Designing a minibinder against a conjugal transfer protein

Target sequence: MEKLQNRGECGKLIVKDGWLKCPSCRKRLLRVERDTAAHNLIVYCRNCKRSVTVDIDRGQCFESQSPT

Starting binder: PPPYEILDEKEVEILGYKVKLTVVLEDLKRPSAYLAFIIQLDEDILLNAYARIYEDGINVIIQVPEEVAKNKKLREKALKEAIEYIEDFLKNQ

The predicted pose of the binder on its target:
């Protein structure tokens, strides 16, 4: 059986209980609220030693499409 | 006065960068920095921090809730943890 709903994963990052989660290790990366807005914010994960560049719109987080 | 007040300031040198750290009350609406990270004070207290990196300097803003703002020991720990995070970030560039 095919899971069609999983196709909604394009660039969307996990936000749980007001926390942006690292896509690799699931540790909390940044606290956000419903009215948080940001563009091209680099968020560093110390556990993974990697950064993800994010856009935040009303507390929802997406991976930015900006060139590196 | 601005909507936030400066609770602490500290200047240190990390890997050749002059780093100015400022502790302020939390404001989650519009982060105005290039880099964001969290600082863990204990299992239940995590703080947003933000940095702007210039040619030879780094400005770091550590945002704290009121419970941390009232506690000098927690603010001092937040500064120490932020220094470690910036050093780790710079080493892994």
């Amino acid at each position: 059986m095919e899971k069609l709903q999983n196709r909604g994963e394009c660039g969307k990052l996990i936000v749980k209980d007001g926390w942006l989660k690292c896509p690799s290790c699931r540790k909390r990366l940044l606290r956000v609220e419903r009215d948080t807005a940001a563009h091209n914010l680099i968020v560093y994960c110390r556990n993974c030693k990697r950064s993800v560049t994010v856009d935040i719109d009303r507390g929802q987080c997406f991976e930015s499409q900006s060139p590196t | 006065p601005p909507p936030y007040e400066i609770l602490d300031e500290k200047e240190v040198e990390i890997l050749g960068y002059k780093v100015k750290l400022t502790v302020v009350l939390e404001d989650l609406k519009r982060p105005s920095a290039y880099l964001a990270f969290i600082i863990q004070l204990d299992e239940d207290i995590l703080l947003n921090a933000y940095a702007r990196i210039y040619e030879d300097g780094i400005n770091v803003i550590i945002q704290v809730p009121e419970e941390v703002a009232k506690n000098k020991k927690l603010r001092e720990k937040a500064l120490k943890e932020a220094i470690e995070y910036i050093e780790d970030f710079l080493k892994n560039q």

All structures and binding outcomes here are predictions from computed models of the complex, not measurements.

1. Problem: I'm worried that E26R, a charge reversal in a binder loop, might wreck binding. Should I be? Solution: No, it is predicted to leave binding about where it was. E26 only grazes the target's R31, and arginine finds no steady partner. So marginal a contact probably offers little to lose. The starting binder remains the best design so far.

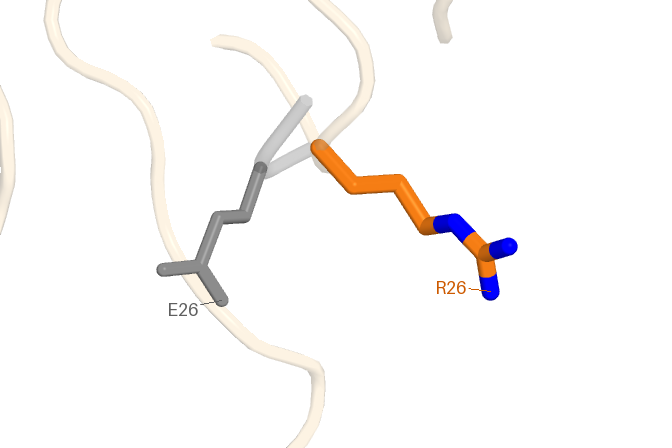
E26R, with the old binder laid onto the new pose and no target residue near enough to draw; in close-ups, the old side chain is gray, the new one orange and target residues blue. Only one of the repeated predictions is pictured each time, with dashes for its possible hydrogen bonds; the discussion ignores those that don't recur across predictions.

2. Problem: Predict the direction in which E26S, at the same loop position, shifts affinity. Solution: Neither direction; computed affinity is about the same. The small, neutral serine gives up the faint touch on the target's R31 and makes no lasting contact of its own. Neither charge nor size seems to matter much here in this design, and E26 stays.

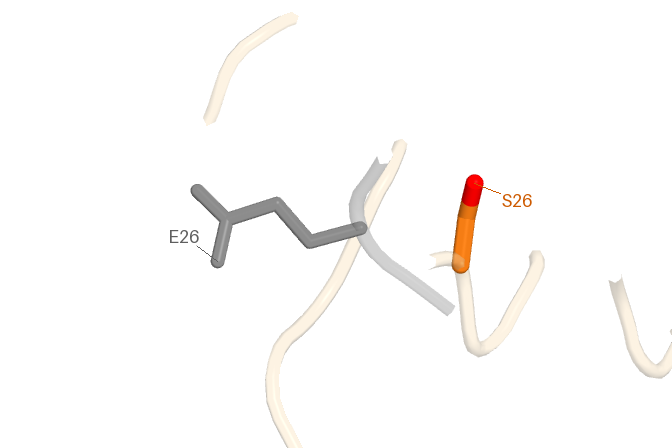
E26S, with the old binder laid onto the new pose and no target residue close enough to show.

3. Problem: Would a candidate with A36L in the third strand and Y85I in the second helix outcompete the best design so far? Solution: Plausibly not; they are predicted to be evenly matched. A36 rests against the target's L30 and L41 and shares a backbone hydrogen bond with its I42, while Y85 lies against the target's R46. The candidate docks differently, with neither new residue in steady contact. The tie therefore says little about how either mutation would suit the original pose, and neither is kept.

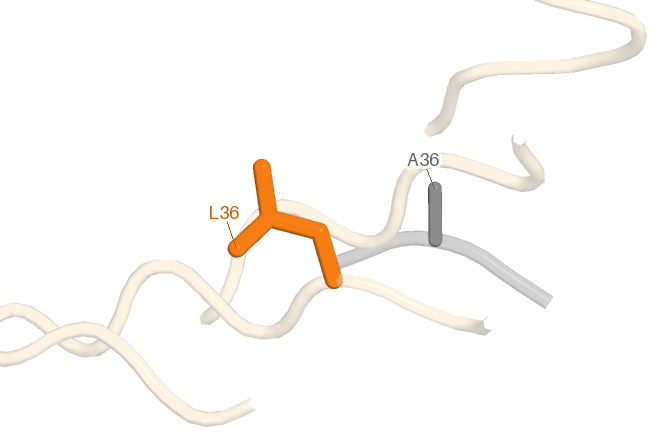
A36L, with the old binder laid onto the new pose and no target residue within drawing range.

4. Problem: Might you tell me whether D88Q, in the second helix, makes this a weaker binder? Solution: Yes, it is predicted to be weaker. D88 lies against the target's Y44, hydrogen-bonds to it and forms a salt bridge with the target's K49. Glutamine can still make hydrogen bonds but lacks the negative charge, a likely cause of the loss. The candidate has no reliable pose in which to check this, and it is dropped.

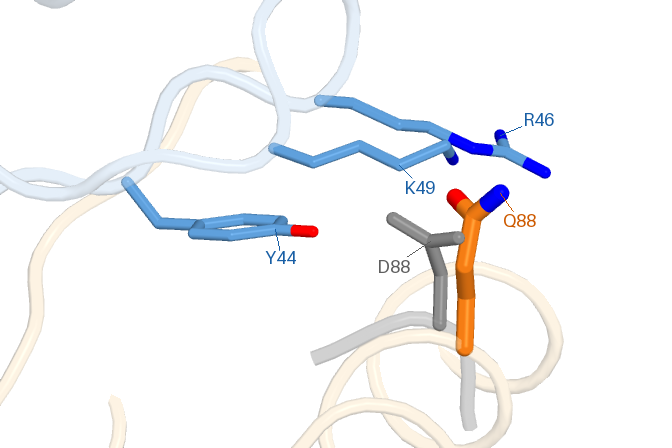
D88Q, with the variant laid onto the earlier design's pose, beside target residues Y44, R46 and K49.

5. Problem: Should I worry that L46R, in the fourth strand, might harm binding? Solution: Yes, binding is predicted to worsen. L46 sits against the target's W19, a natural pairing of a hydrophobic side chain with an aromatic ring. With arginine, the binder cannot be placed with confidence. A long, charged residue presumably serves this contact less well, so leucine stays.

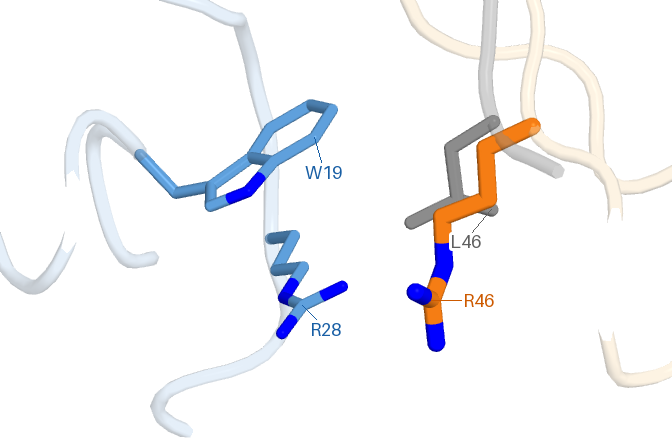
L46R with target residues W19 and R28.

6. Problem: Which way does F89M, in the second helix, move affinity? Solution: Downward; affinity is expected to drop. F89 presses against the target's Y44, whereas the methionine candidate yields no dependable pose. Methionine is also hydrophobic, but it is flexible and has no flat ring, which suggests that shape matters here. The mutation is discarded.

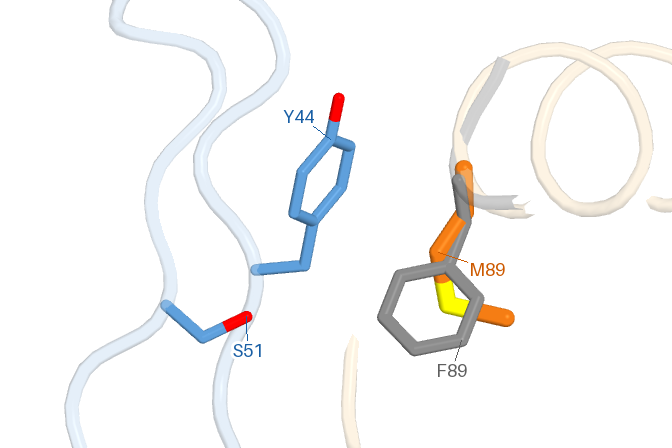
F89M with target residues Y44 and S51.

7. Problem: Would A33N, in the loop before the third strand, outcompete the best design so far? Solution: Yes, it is predicted to win. A33 only brushes the target's L41. N33 makes backbone-to-backbone hydrogen bonds with the target's H39 and N40 and a further hydrogen bond to N40. The neighboring binder residue S32 now leans on H39 and bonds to its backbone. Asparagine offers a polar amide that alanine lacks, and it seems to help seat the loop. A33N is carried forward.

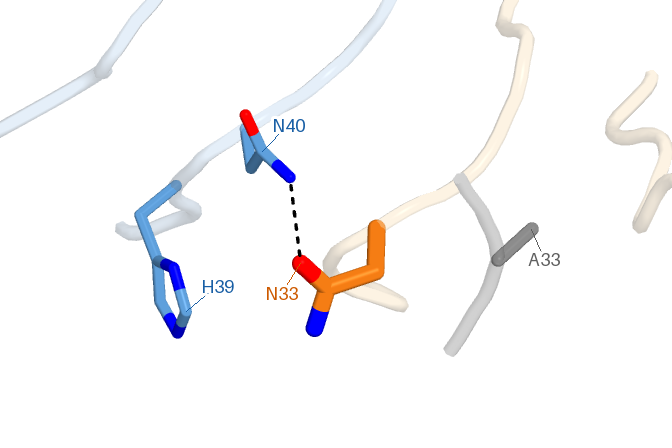
A33N, with the old binder laid onto the new pose, beside target residues H39 and N40.

8. Problem: I was wondering whether D88Y, in the second helix, weakens this updated binder. Solution: Yes, it is predicted to be far weaker. In the best design so far, D88 touches and hydrogen-bonds to the target's Y44 and forms salt bridges with its R46 and K49. Tyrosine leaves the pose uncertain. Like glutamine, it removes the charge that complements those basic residues, and its bulk may add to the harm. D88 is retained.

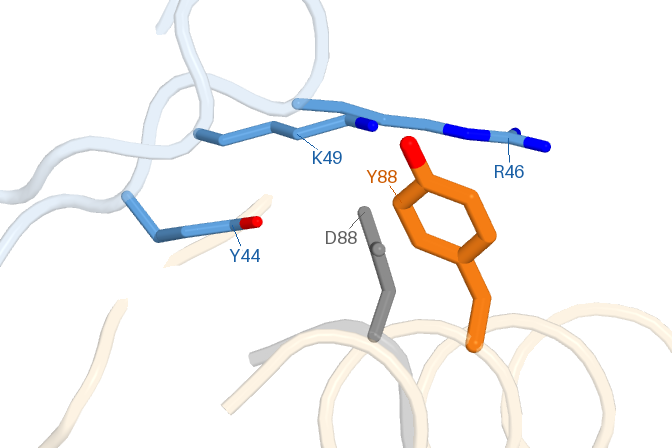
D88Y with target residues Y44, R46 and K49.

9. Problem: With N33 in place, should I worry about trying F89M again? Solution: Yes, predicted binding is far worse. F89 still meets the target's Y44, and methionine again gives no trustworthy pose. The new loop contacts apparently cannot make up for losing the aromatic ring on the helix. Phenylalanine stays.

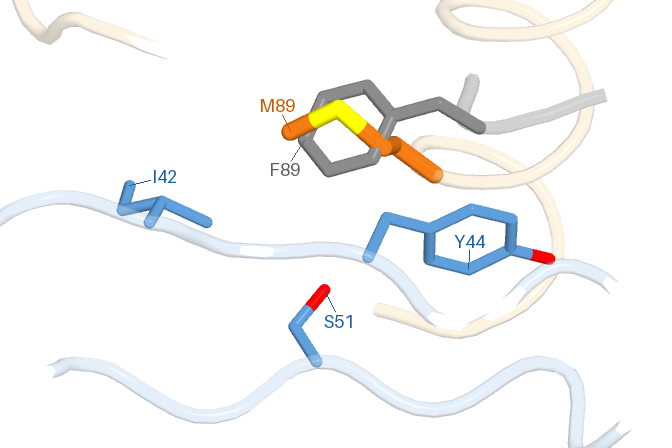
F89M with target residues I42, Y44 and S51.

10. Problem: Predict how Y85N, in the second helix, shifts affinity. Solution: Upward; computed affinity rises greatly. Y85 lies against the target's Y44 and R46 and hydrogen-bonds to the Y44 backbone, while N85 merely skims R46. Binder I38 also loses contact with the target's W19, and D88 loses its packing and backbone hydrogen bond with Y44. In exchange, binder K29 settles against the target's D35, forms a salt bridge with it and bonds backbone to backbone with the target's A37. Removing the large ring may let the binder shift toward these loop contacts, though the trade does not clearly explain so large a gain. The earlier Y85I is no clean comparison, because it came with A36L and a different pose. Y85N is kept.

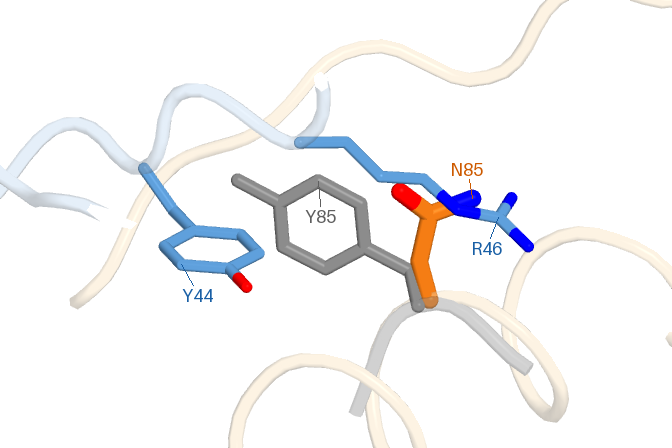
Y85N with target residues Y44 and R46.

11. Problem: Would the loop mutation S32N outcompete the best design so far? Solution: No, it is predicted to lose by a wide margin. S32 nestles against the target's H39 and bonds to its backbone, but N32 holds no steady contact. Binder N33 also loses its hydrogen bonds to H39 and N40. Binder L28 gains contacts with the target's R31, E33 and T36, evidently too little compensation. Serine's small size probably lets this stretch of loop lie close to the target, and S32 stays.

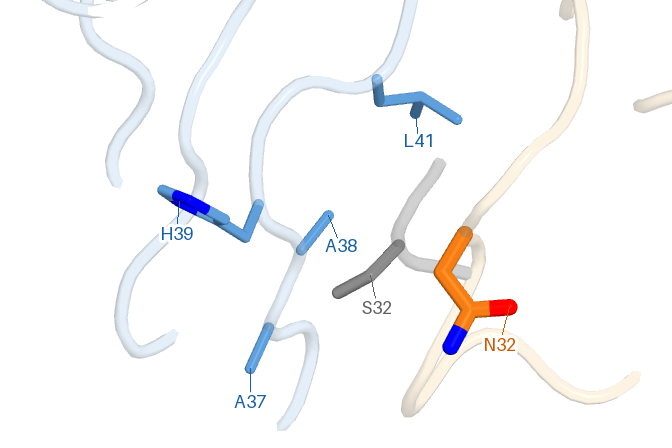
S32N with target residues A37, A38, H39 and L41.

12. Problem: Could you tell me whether R30H in the loop, together with I38V in the third strand, makes a weaker binder? Solution: Not weaker; it is predicted to be stronger. R30 hardly reaches the target's A37, whereas H30 tucks among the target's V32, T36, A38, L41 and I56 and hydrogen-bonds to T36. A compact ring with polar nitrogens plausibly suits this largely hydrophobic patch. I38 touches the target's R28, L29 and L30, while the shorter V38 meets W19 and L29. Elsewhere, binder L28 gains contact with the target's E33, and K29 lets go of the target's D35 and A37. Neither mutation is tested alone, so the credit belongs to the pair, and both are carried forward.

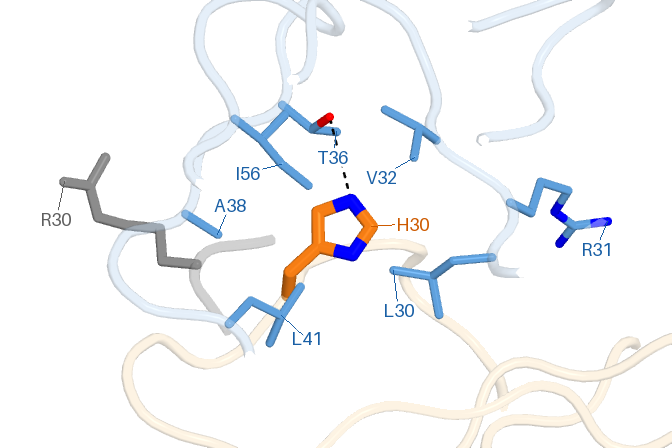
R30H, with the old binder laid onto the new pose, beside target residues L30, R31, V32, T36, A38, L41 and I56.

13. Problem: I'm worried that H30W in the loop plus F37W in the third strand might wreck binding. Should I be? Solution: Yes, binding is predicted to worsen sharply. Of histidine's target partners, W30 keeps only L41, and it now touches the target's L30 and bonds to the backbone of its R31. Binder position 37 just grazes the target's L29, L30 and Y44 with either ring. Binder V38 gains contact with L30, but binder A36 and N48 lose it, and A36 also parts from the target's V43. Tryptophan may be too large for histidine's niche, although F37W could share the blame. Both mutations are dropped.

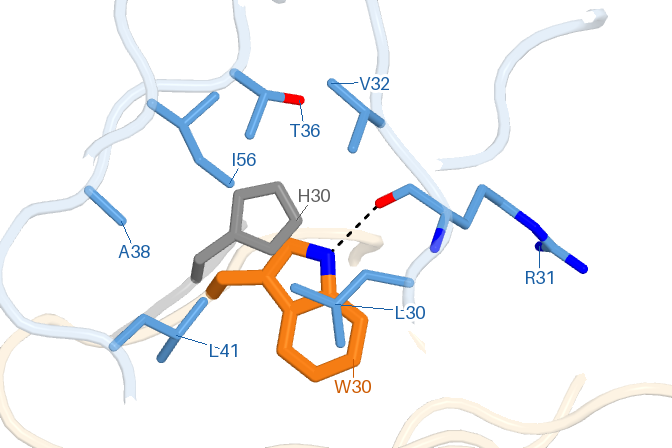
H30W with target residues L30, R31, V32, T36, A38, L41 and I56.

14. Problem: In which direction does N92Y, near the end of the second helix, shift affinity? Solution: Downward; modelled affinity falls. Asparagine and tyrosine both rest against the target's K49. The candidate even gains a contact between binder Y50 and the target's L30, and a salt bridge between binder E81 and the target's R46. These contacts do not explain the decline. N92 stays.

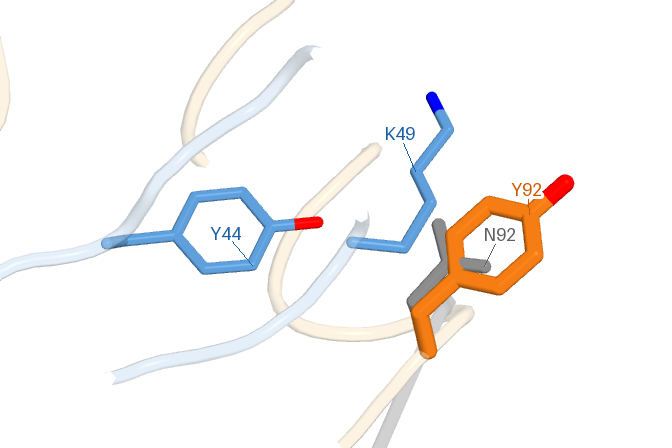
N92Y with target residues Y44 and K49.

15. Problem: Would Y34E, just before the third strand, beat the best design so far for the target? Solution: No, it is expected to lose. The backbone hydrogen bond to the target's I42 survives the side-chain swap, but the loop's other contacts change. Binder H30 loses the target's V32 and T36, while binder L28 bonds to T36 and K29 returns to the target's D35 and A37. Tyrosine may help hold the loop in a shape that a flexible, charged glutamate does not support. Y34 is retained.

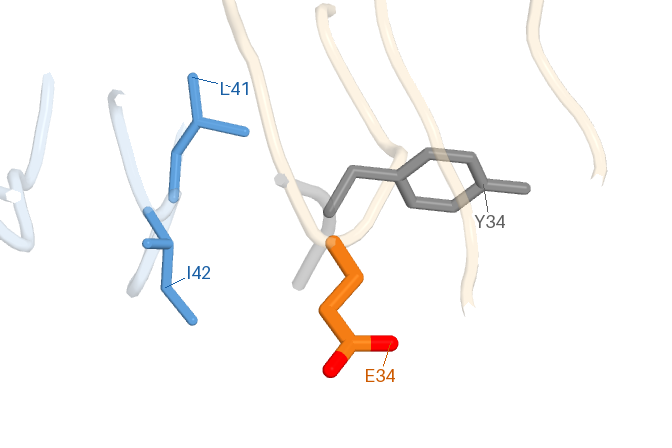
Y34E with target residues L41 and I42.

16. Problem: I was wondering whether V38Y, in the third strand, gives a weaker binder. Solution: Yes, a much weaker one is predicted. V38 fits against the target's W19 and L29, whereas tyrosine keeps L29 but trades W19 for R28. Binder H30 gains contact with the target's L30 yet loses its hydrogen bond to T36. The large ring probably disturbs a fit that accommodates valine or isoleucine, so valine stays.

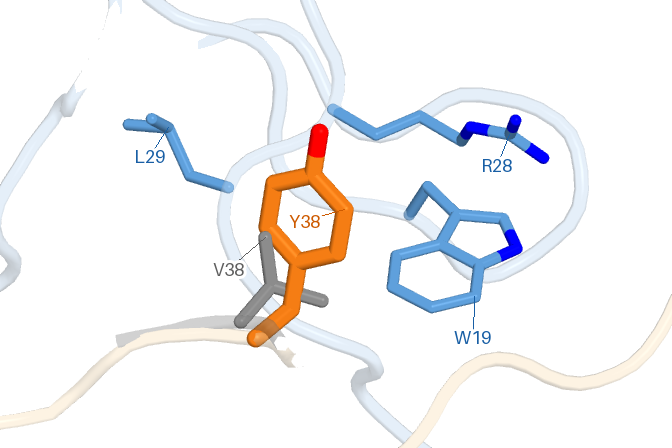
V38Y with target residues W19, R28 and L29.

17. Problem: Is there reason to worry that F89Y, in the second helix, might spoil binding? Solution: No, predicted binding is about the same. Both rings lie against the target's Y44. Set beside the methionine results, this suggests that the aromatic ring is what counts and that an added hydroxyl makes little difference. With no clear gain, F89 stays.

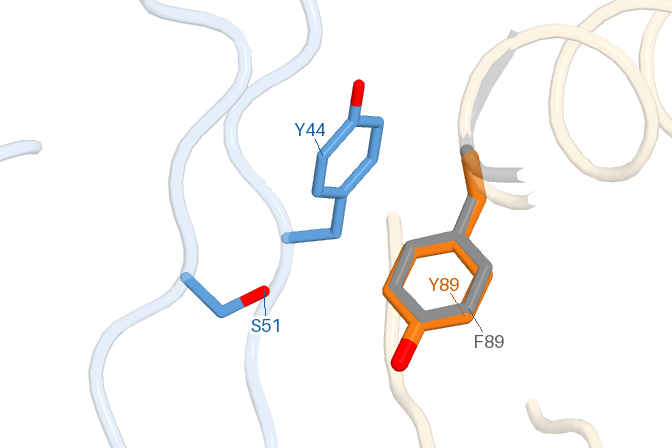
F89Y with target residues Y44 and S51.

18. Problem: Predict how affinity shifts with L28I in the loop and D88E in the second helix. Solution: Downward; affinity is predicted to drop. I28 touches the target's E33, as leucine does. D88 hydrogen-bonds to the target's Y44, touches its R46 and K49, and forms a salt bridge with K49. The longer E88 forms salt bridges with both basic residues, but loses the Y44 bond and the packing against K49. Charge alone may be insufficient without aspartate's shorter reach, although L28I could also contribute. Neither mutation is kept.

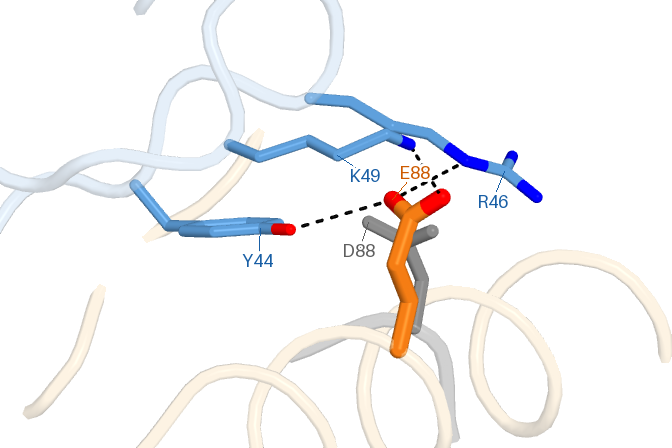
D88E with target residues Y44, R46 and K49.

The best design overall is candidate 12, which carries R30H, A33N, I38V and Y85N. It is predicted to bind far better than the starting binder, and its interface is modelled with confidence.

Final sequence: PPPYEILDEKEVEILGYKVKLTVVLEDLKHPSNYLAFVIQLDEDILLNAYARIYEDGINVIIQVPEEVAKNKKLREKALKEAIENIEDFLKNQ

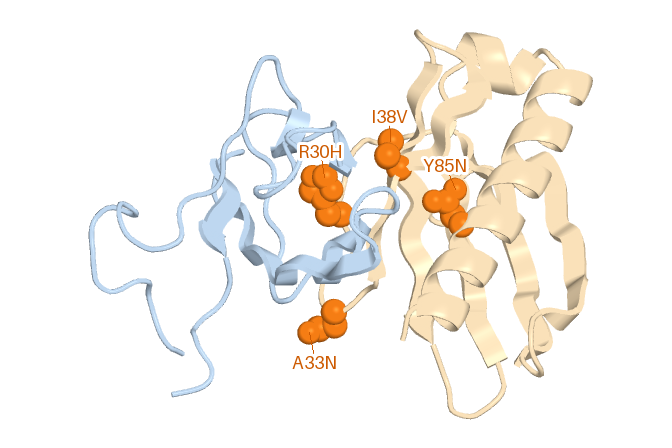
The whole final complex, with the target pale blue, the binder pale orange and the side chains that differ from the start as orange spheres.

The predictions favor a binder that engages this target with a loop, strands and a helix together. In the loop, they favor a small serine at 32 and an asparagine at 33, hydrogen-bonded to the target's H39 and N40, and tyrosine over glutamate at 34. Histidine at 30, favored jointly with valine at 38, occupies the patch around the target's V32, T36 and I56. Binder E26 forms a salt bridge with the target's R31 in the final model, although replacing it makes little difference in the starting design.

On the strands, the favored design pairs the backbone of A36 with the target's I42 and Y44, and sets aliphatic side chains at 38 and 46 against the target's W19. On the helix, the predictions favor aspartate at 88 beside the target's Y44, R46 and K49, phenylalanine or tyrosine at 89 against Y44, and asparagine over tyrosine at 85 and 92. They argue against asparagine at 32, a bulky ring at 38, arginine at 46, removing the charge at 88 or the ring at 89, and the combinations H30W with F37W and L28I with D88E.